Substitutions in a minibinder against (+)-neomenthol dehydrogenase

The target was (+)-neomenthol dehydrogenase from rosids.

Target sequence: MGEATEWYAVVTGANKGIGLEIVRQLASEGIKVVLTARNEERGIQALETLKASGLSHLVLFHQLDVAHAASVAAFADFIKSKFGKLDILVNNAGISGIVIKDRDLFTTIIANRGNLQTVIELPLFLGDIR

Starting binder sequence: MSKKEKLKEFMKEFIEFSFALIEALIKRGIKMPVIFILPNGTPLVSENFTKENVDEVKENVKKTIEKIMEQ

Structure prediction before any mutation:
């Protein structure tokens, strides 16, 4: 049995690198995640990598180019019509080769949803992705 | 242009585009906490955005990112 309320997340720029790892970690916590990328083919390829982890049933793809207003509007319409809510938005500017290893970050965000009062800087955890 | 200046320009655009997405969601009645992942992988967590606070939080996020990038 799942939780009383299903959680939905969006990750921008998520077809590789730290964005894809964030998708994997959120999905591993049972959150339904929209993996976004500018390029549809690369986004679908990223979904395929999640099959090995058994998480593809919690992840779906939607194209999103944040630099393009029509793409942003279409995406926001999709979120409203598909889910009606969103619990976490991840705006990713991370570069390839960085891995978040602090799983407590997402647990803390989930536990404090709606109670955060300010922007905070959390500890950086780095790793090499080959 | 220097590497530091190129990164500042990238982050300026990243902030503007991130907030365009946030505002589009708010316009449709969607409130959510937002995580910004900086180029070095540092996560910043913000409060729930609303129509009433989005301009203030945007300025706070800009200041925080600028402070981090000047170090």
């Amino acid at each position: 049995m799942g939780e009383a309320t299903e959680w939905y997340a969006v990750v921008t720029g998520a077809n590789k690198g730290i964005g894809l790892e964030i998708v994997r970690q959120l999905a591993s916590e049972g959150i339904k995640v929209v993996l976004t990328a500018r390029n549809e083919e690369r986004g679908i390829q990223a979904l395929e990598t999640l099959k090995a982890s058994g998480l593809s049933h919690l992840v779906l793809f939607h194209q999103l180019d944040v630099a393009h207003a029509a793409s942003v509007a279409a995406f926001a319409d999709f979120i409203k019509s598909k889910f009606g809510k969103l619990d976490i938005l991840v705006n990713n500017a991370g570069i390839s080769g960085i891995v978040i290893k602090d799983r407590d970050l997402f647990t803390t965000i989930i536990a404090n949803r709606g109670n955060l009062q300010t922007v905070i800087e959390l500890p950086l955890f780095l790793g090499d992705i080959r | 242009m220097s590497k530091k200046e190129k990164l500042k320009e990238f982050m300026k655009e990243f902030i503007e585009f991130s907030f365009a997405l946030i505002e589009a969601l708010i316009k449709r009645g969607i409130k959510m906490p937002v995580i910004f992942i900086l180029p070095n992988g540092t996560p910043l967590v913000s409060e729930n955005f609303t129509k009433e606070n989005v301009d203030e939080v945007k300025e706070n996020v800009k200041k925080t990112i600028e402070k981090i990038m000047e170090q």

All structures and effects on binding described here are computed estimates, and none was measured.

Mutant 1. Predicted engagement of the target by the I37L/P39R variant waned relative to the starting design. In the binder's first strand, L37 still touched target I18, I22 and N92, but lost isoleucine's contact with V90 and backbone hydrogen bond to G94. In the following loop, R39 stayed against target I95 without proline's backbone bond to it or contact with A93. Either substitution could have been responsible, and neither was kept.

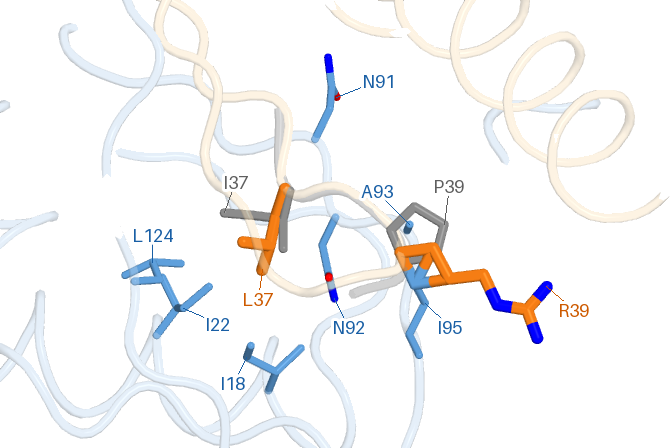
I37L/P39R, with old side chains in gray, new ones in orange and target residues, including I18, I22, A93 and I95, in blue. Here and below, any dashes link polar atoms that lie close in one sampled model; the discussion ignores those that don't recur across predictions.

Mutant 2. F36M was evaluated for its effect on binding, and the prediction was unfavorable. In the first strand, F36 had rested against target N91, which methionine only grazed. A flexible chain was probably a poor replacement for the broad ring, and phenylalanine was retained.

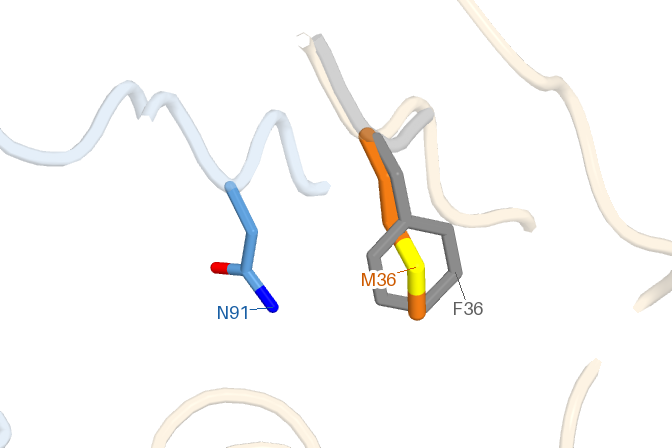
F36M beside target N91.

Mutant 3. Under I35T, the modelled affinity moved downward. Binder I35 had joined the first strand to target L89 and N91 through backbone hydrogen bonds while contacting V90, F106 and I109. Threonine made only faint contact with target L89 and N91. Its hydroxyl likely suited this hydrophobic patch poorly, and the starting design stood.

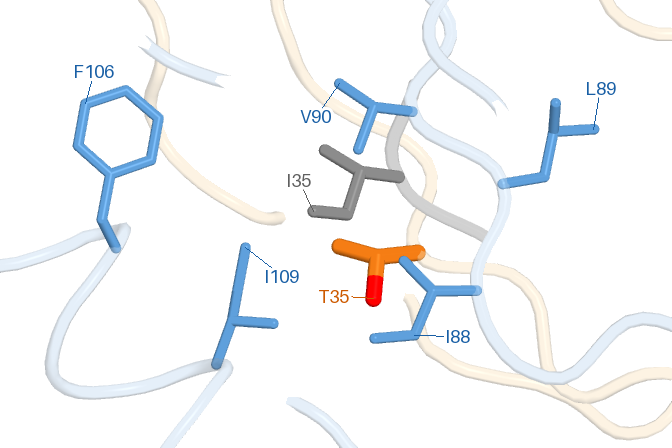
I35T among target L89, V90, F106 and I109.

Mutant 4. Following L25A, the binder was predicted to bind much more weakly. L25, in the first helix, had lain against A76 and I79 on a target helix, whereas alanine made no lasting contact and the binder shifted on the target. Leucine's hydrophobic bulk appeared to hold the helices in register, and it was kept.

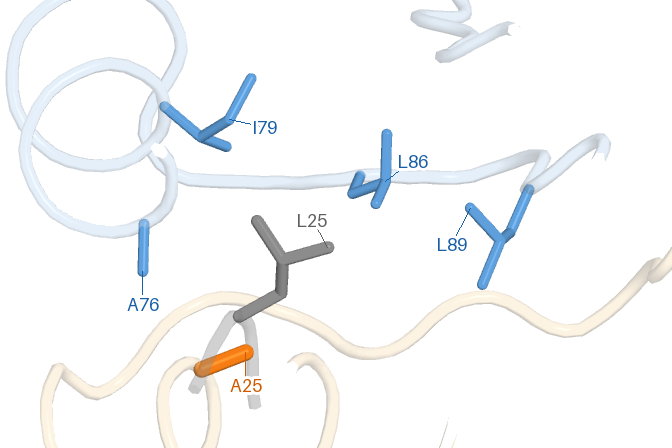
L25A facing target A76, I79, L86 and L89.

Mutant 5. Computationally, the binder carrying L21W bound unfavorably compared with the best design so far. In the first helix, L21 had nestled against target V72, F75 and L89. Tryptophan kept these partners, reached target L64, V66 and A76, and hydrogen-bonded to N91. The added contacts did not explain the decline, although the large ring may have fitted awkwardly. The substitution was dropped.

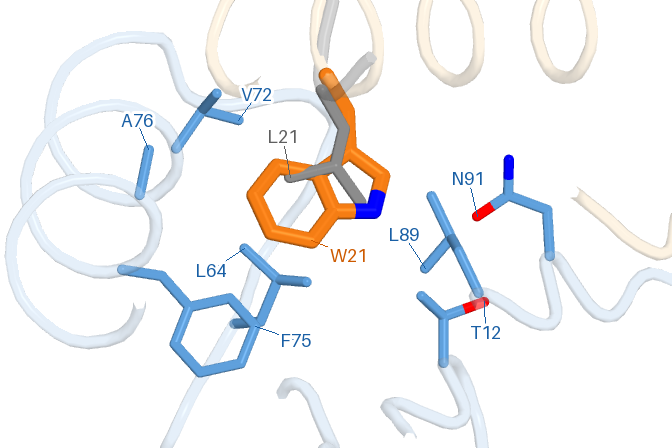
L21W among target L64, V72, F75, L89 and N91.

Mutant 6. Modelling of P43A against the target placed it above the best design so far. In the binder's second strand, alanine preserved the backbone hydrogen bond to target L122 but gave up proline's packing against L105 and L122. Binder P39 also lost its backbone bond to target I95. These losses left the improvement unexplained. P43A was carried forward.

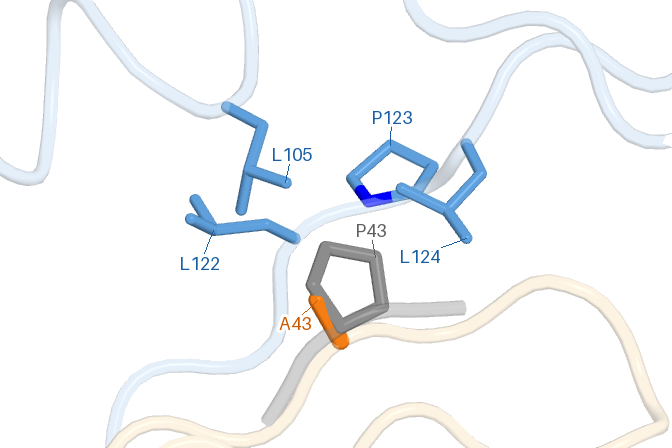
P43A near target L105, L122, P123 and L124.

Mutant 7. Predicted engagement by the F17L/L21K variant fell sharply from that of the P43A design. On the first helix, F17 had covered target V66 and A67, and L21 had met V72, F75 and L89. The mutant could not be placed reliably on the target, so its contacts were unknown. Burying a charged lysine among hydrophobic residues was a plausible cause, though not separable from F17L, and both were discarded.

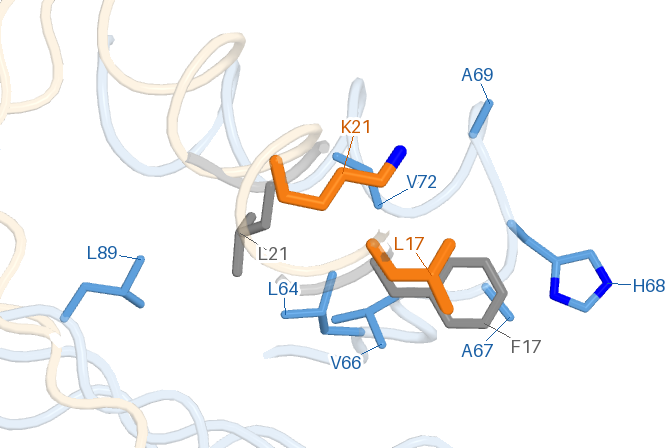
F17L/L21K laid onto the earlier design's pose, near target V66, A67, V72 and L89.

Mutant 8. R28Q was assessed for its effect on binding, and the computed verdict was neutral. At the end of the first helix, glutamine lost arginine's salt bridge to target D77 but kept the contact with A76 and the backbone hydrogen bond to K80. The charge pair therefore seemed dispensable, but with no gain, R28 stayed.

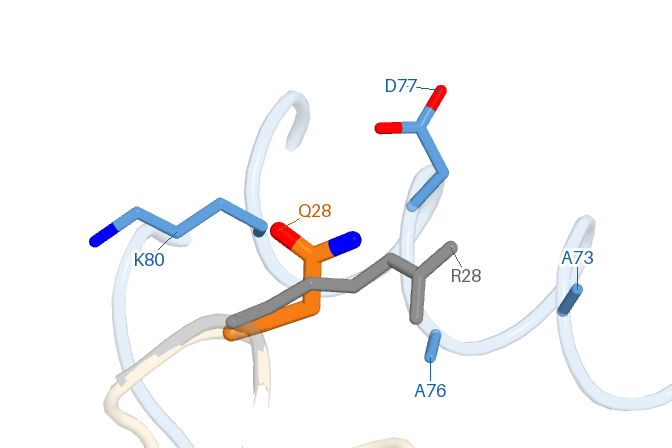
R28Q beside target A76, D77 and K80.

Mutant 9. Under L21A, the expected affinity dropped steeply. Where leucine had reached from the first helix to target V72, F75 and L89, alanine only brushed V72. A methyl group presumably left this hydrophobic pocket underfilled, and the substitution was rejected.

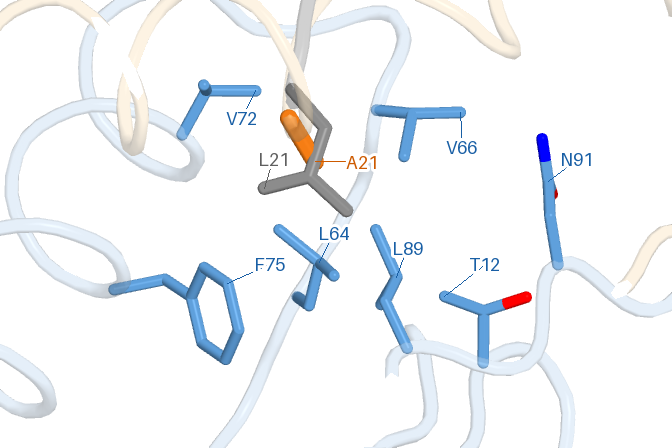
L21A facing target V72, F75 and L89.

Mutant 10. Following L21S, modelled binding was far weaker than for the best design so far. Serine lost leucine's packing against target V72, F75 and L89 and merely skimmed L64, V66 and V72. Taken with the alanine and tryptophan results, this suggested a pocket suited to a medium-sized nonpolar side chain. Binder L21 remained.

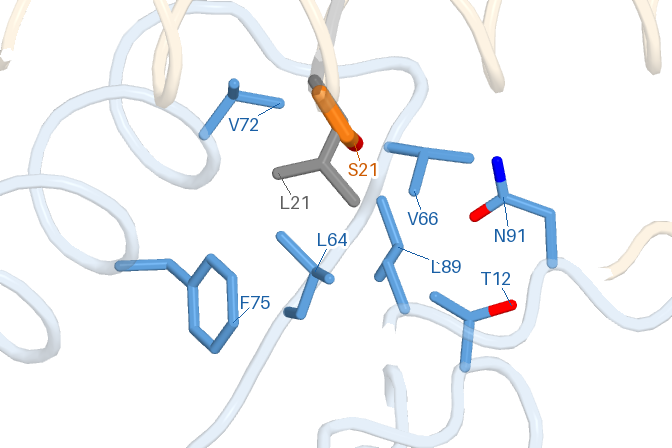
L21S near target L64, V66, V72, F75 and L89.

Mutant 11. Computationally, the binder carrying F17E/P33I bound favorably compared with the best design so far. On the first helix, E17 touched target V66 and A67, as phenylalanine had. In the first strand, I33 traded proline's packing against target D87 for W7 and I109, and added a backbone hydrogen bond to D87 alongside that to L89. Isoleucine has the backbone NH that proline lacks, which may have extended the strand pairing, but neither substitution was tested alone. Both were carried forward with P43A.

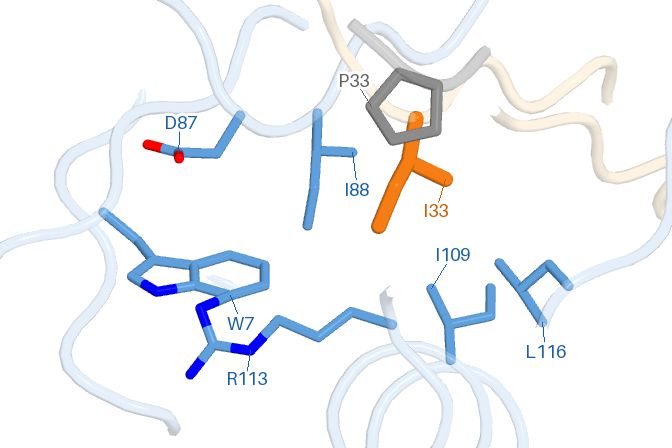
P33I among target W7, D87, I88 and I109.

Mutant 12. Modelling put S18G/F36L far below the best design so far. Binder S18, in the first helix, and F36, in the first strand, had both leaned on target N91. Leucine still did so, while glycine made a backbone hydrogen bond to it instead. Glycine may have destabilized the helix, and two smaller residues may have enclosed target N91 less well. Neither was adopted.

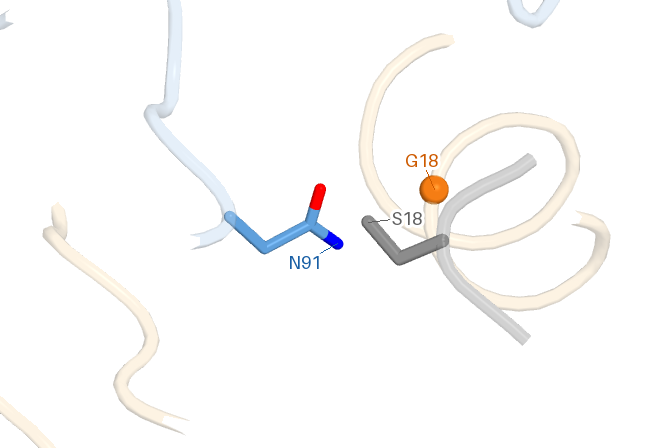
S18G beside target N91.

Mutant 13. Predicted engagement by the E17Q/I35V variant persisted essentially unchanged. Q17 kept the first helix against target V66 and A67. In the first strand, V35 lost target I109 but retained V90 and the backbone bonds to L89 and N91. Because valine resembles threonine in shape, this suggested that polarity, more than size, had hurt I35T. The pair was not carried forward.

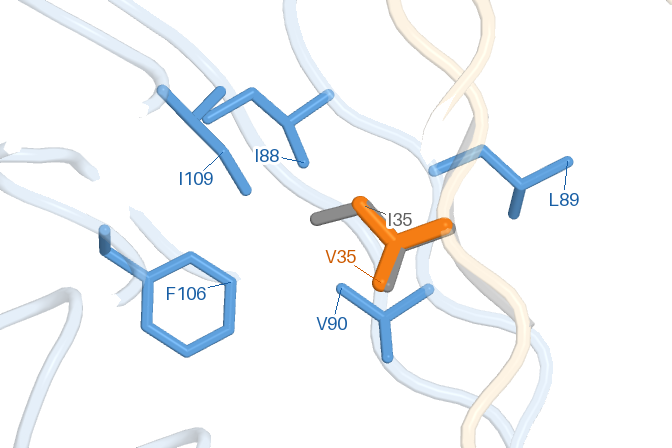
I35V among target L89, V90, F106 and I109.

Mutant 14. S46L was evaluated for binding, and its predicted effect was neutral. In the second strand, serine had only just reached target Q117, and leucine found no consistent partner. The extra hydrophobic surface apparently had nothing to cover, and S46 was left in place.

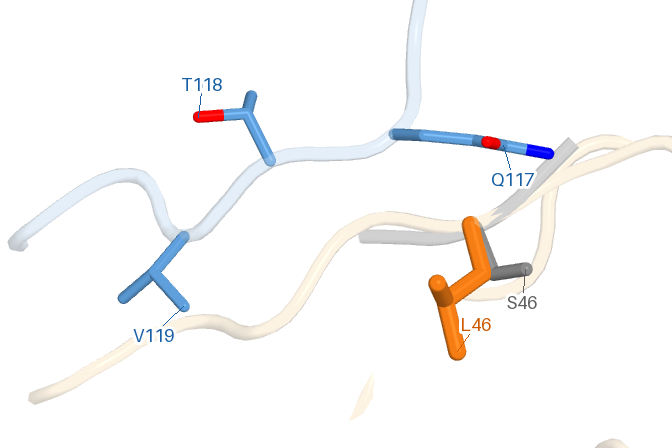
S46L near target Q117, T118 and V119.

Mutant 15. Under F36L alone, the computed affinity declined. Leucine maintained the first strand's contact with target N91, but binder L21 lost its contact with target F75. As with methionine, an aliphatic chain seemed unable to replace the aromatic ring, so F36 stayed. The decline was smaller than for S18G/F36L, implying that glycine had added to that loss.

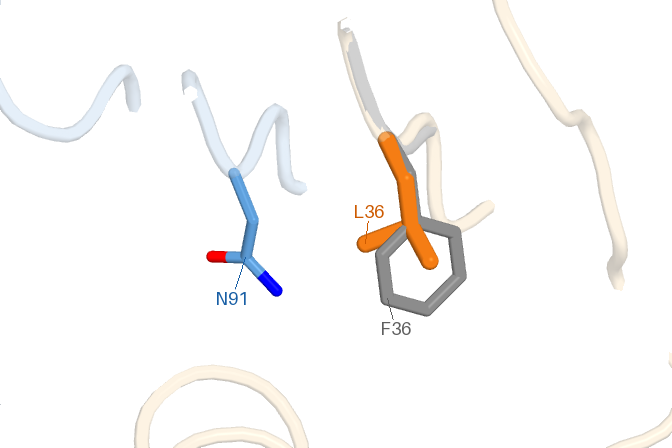
F36L beside target N91.

Mutant 16. Following T42N, the binder was expected to bind about as strongly as before. In the second strand, threonine had rested on target E121, whereas asparagine made only glancing contact with I120, E121 and L122. That packing probably contributed little, and the substitution was not kept.

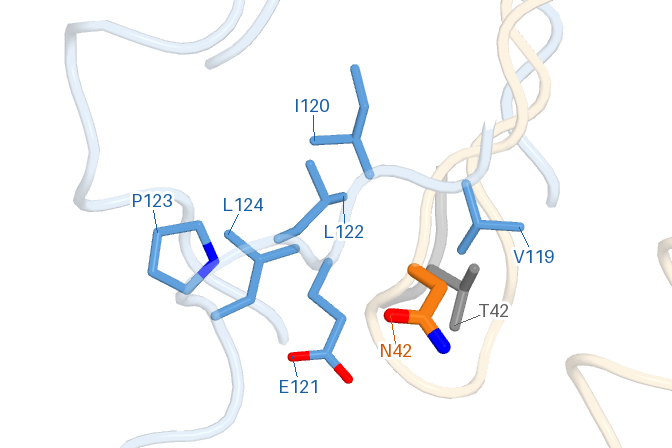
T42N near target I120, E121 and L122.

Mutant 17. Computationally, the binder carrying E47G/V57T bound comparably to the best design so far. Binder loop residue E47 had touched target R113 and G114 and hydrogen-bonded to the G114 backbone, while glycine only grazed L116 and T118. Position 57, in the binder's second helix, had no stable target contact before or after. Neither site appeared important, and both were left as they were.

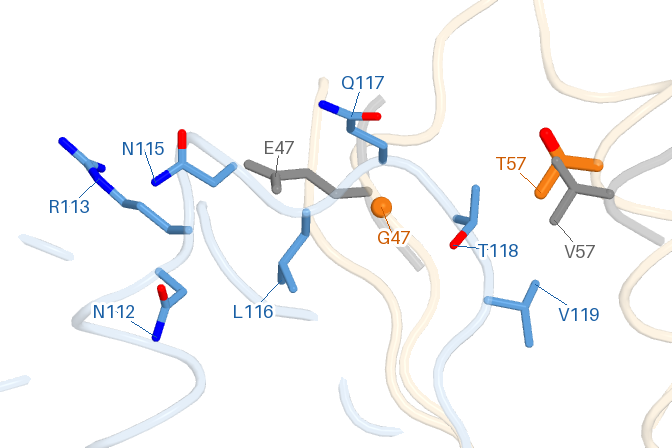
E47G/V57T with target R113, L116, T118 and V119.

Mutant 18. Modelling placed E17K/R28Q level with the best design so far. On the first helix, K17 still met target V66 and A67 despite the reversed charge, and Q28 replaced the salt bridge to target D77 with a hydrogen bond. Charge seemed to matter little at either site, although opposing effects could have cancelled. Neither substitution was retained.

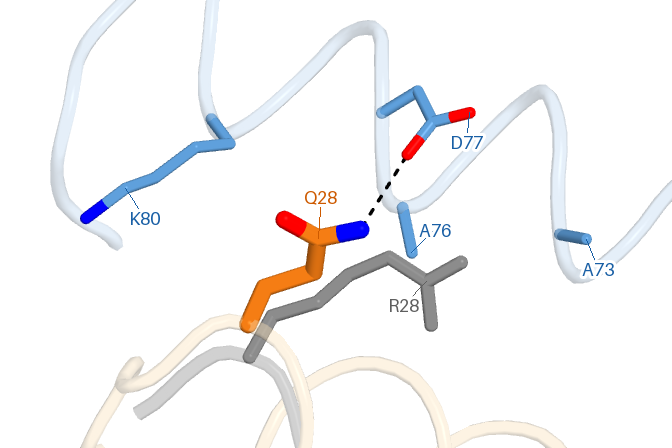
R28Q with target A73, A76, D77 and K80.

Mutant 19. Predicted engagement by the I30S variant held roughly steady. In the loop after the first helix, isoleucine had contacted target I79, K80 and L86. Serine kept only L86 and hydrogen-bonded to its backbone, while binder L25 gained contacts with target L86 and L89. These gains may have offset the lost packing, and I30 remained.

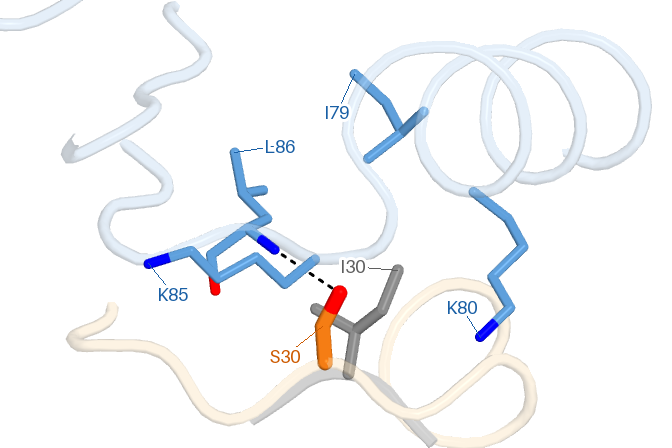
I30S near target I79, K80, K85 and L86.

The best design overall carried F17E/P33I/P43A. Its interface was modelled with confidence, and it was predicted to bind far better than the starting design.

Final binder sequence: MSKKEKLKEFMKEFIEESFALIEALIKRGIKMIVIFILPNGTALVSENFTKENVDEVKENVKKTIEKIMEQ

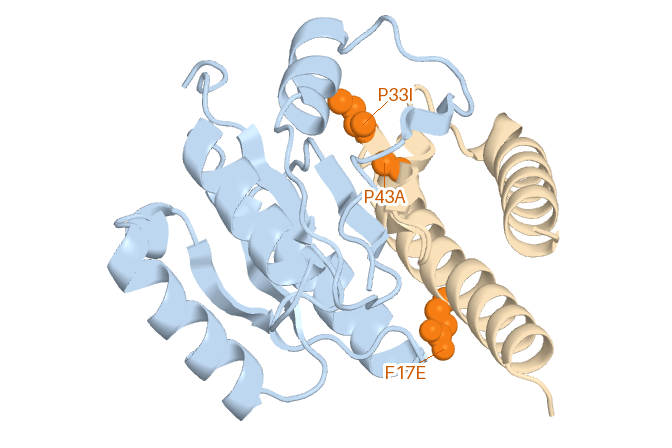
The final complex, with the target in pale blue, the binder in pale orange and the side chains changed from the start as orange spheres.

The predictions favored a binder that combines a hydrophobic helix face with a strand paired to the target's backbone. On the helix, they favored leucine at position 21, against target V72, F75 and L89, and at position 25, against target A76 and I79. Along the strand, they favored a nonpolar branched residue at 35 and phenylalanine at 36, which flanked target N91 together with binder S18. Binder I37 and P39 were better retained, judged as a pair. The gains came from alanine at 43 and from isoleucine at 33 together with glutamate at 17. Both steps removed a proline from a strand, although that was not shown to be their cause.

Binder positions 17, 28, 30, 42, 46, 47 and 57 accepted some substitutions, alone or in pairs, with little predicted effect. The predictions argued against small or very bulky residues at 21, and probably charged ones too, as well as alanine at 25, a polar residue at 35, loss of the ring at 36 and, by inference, glycine at 18.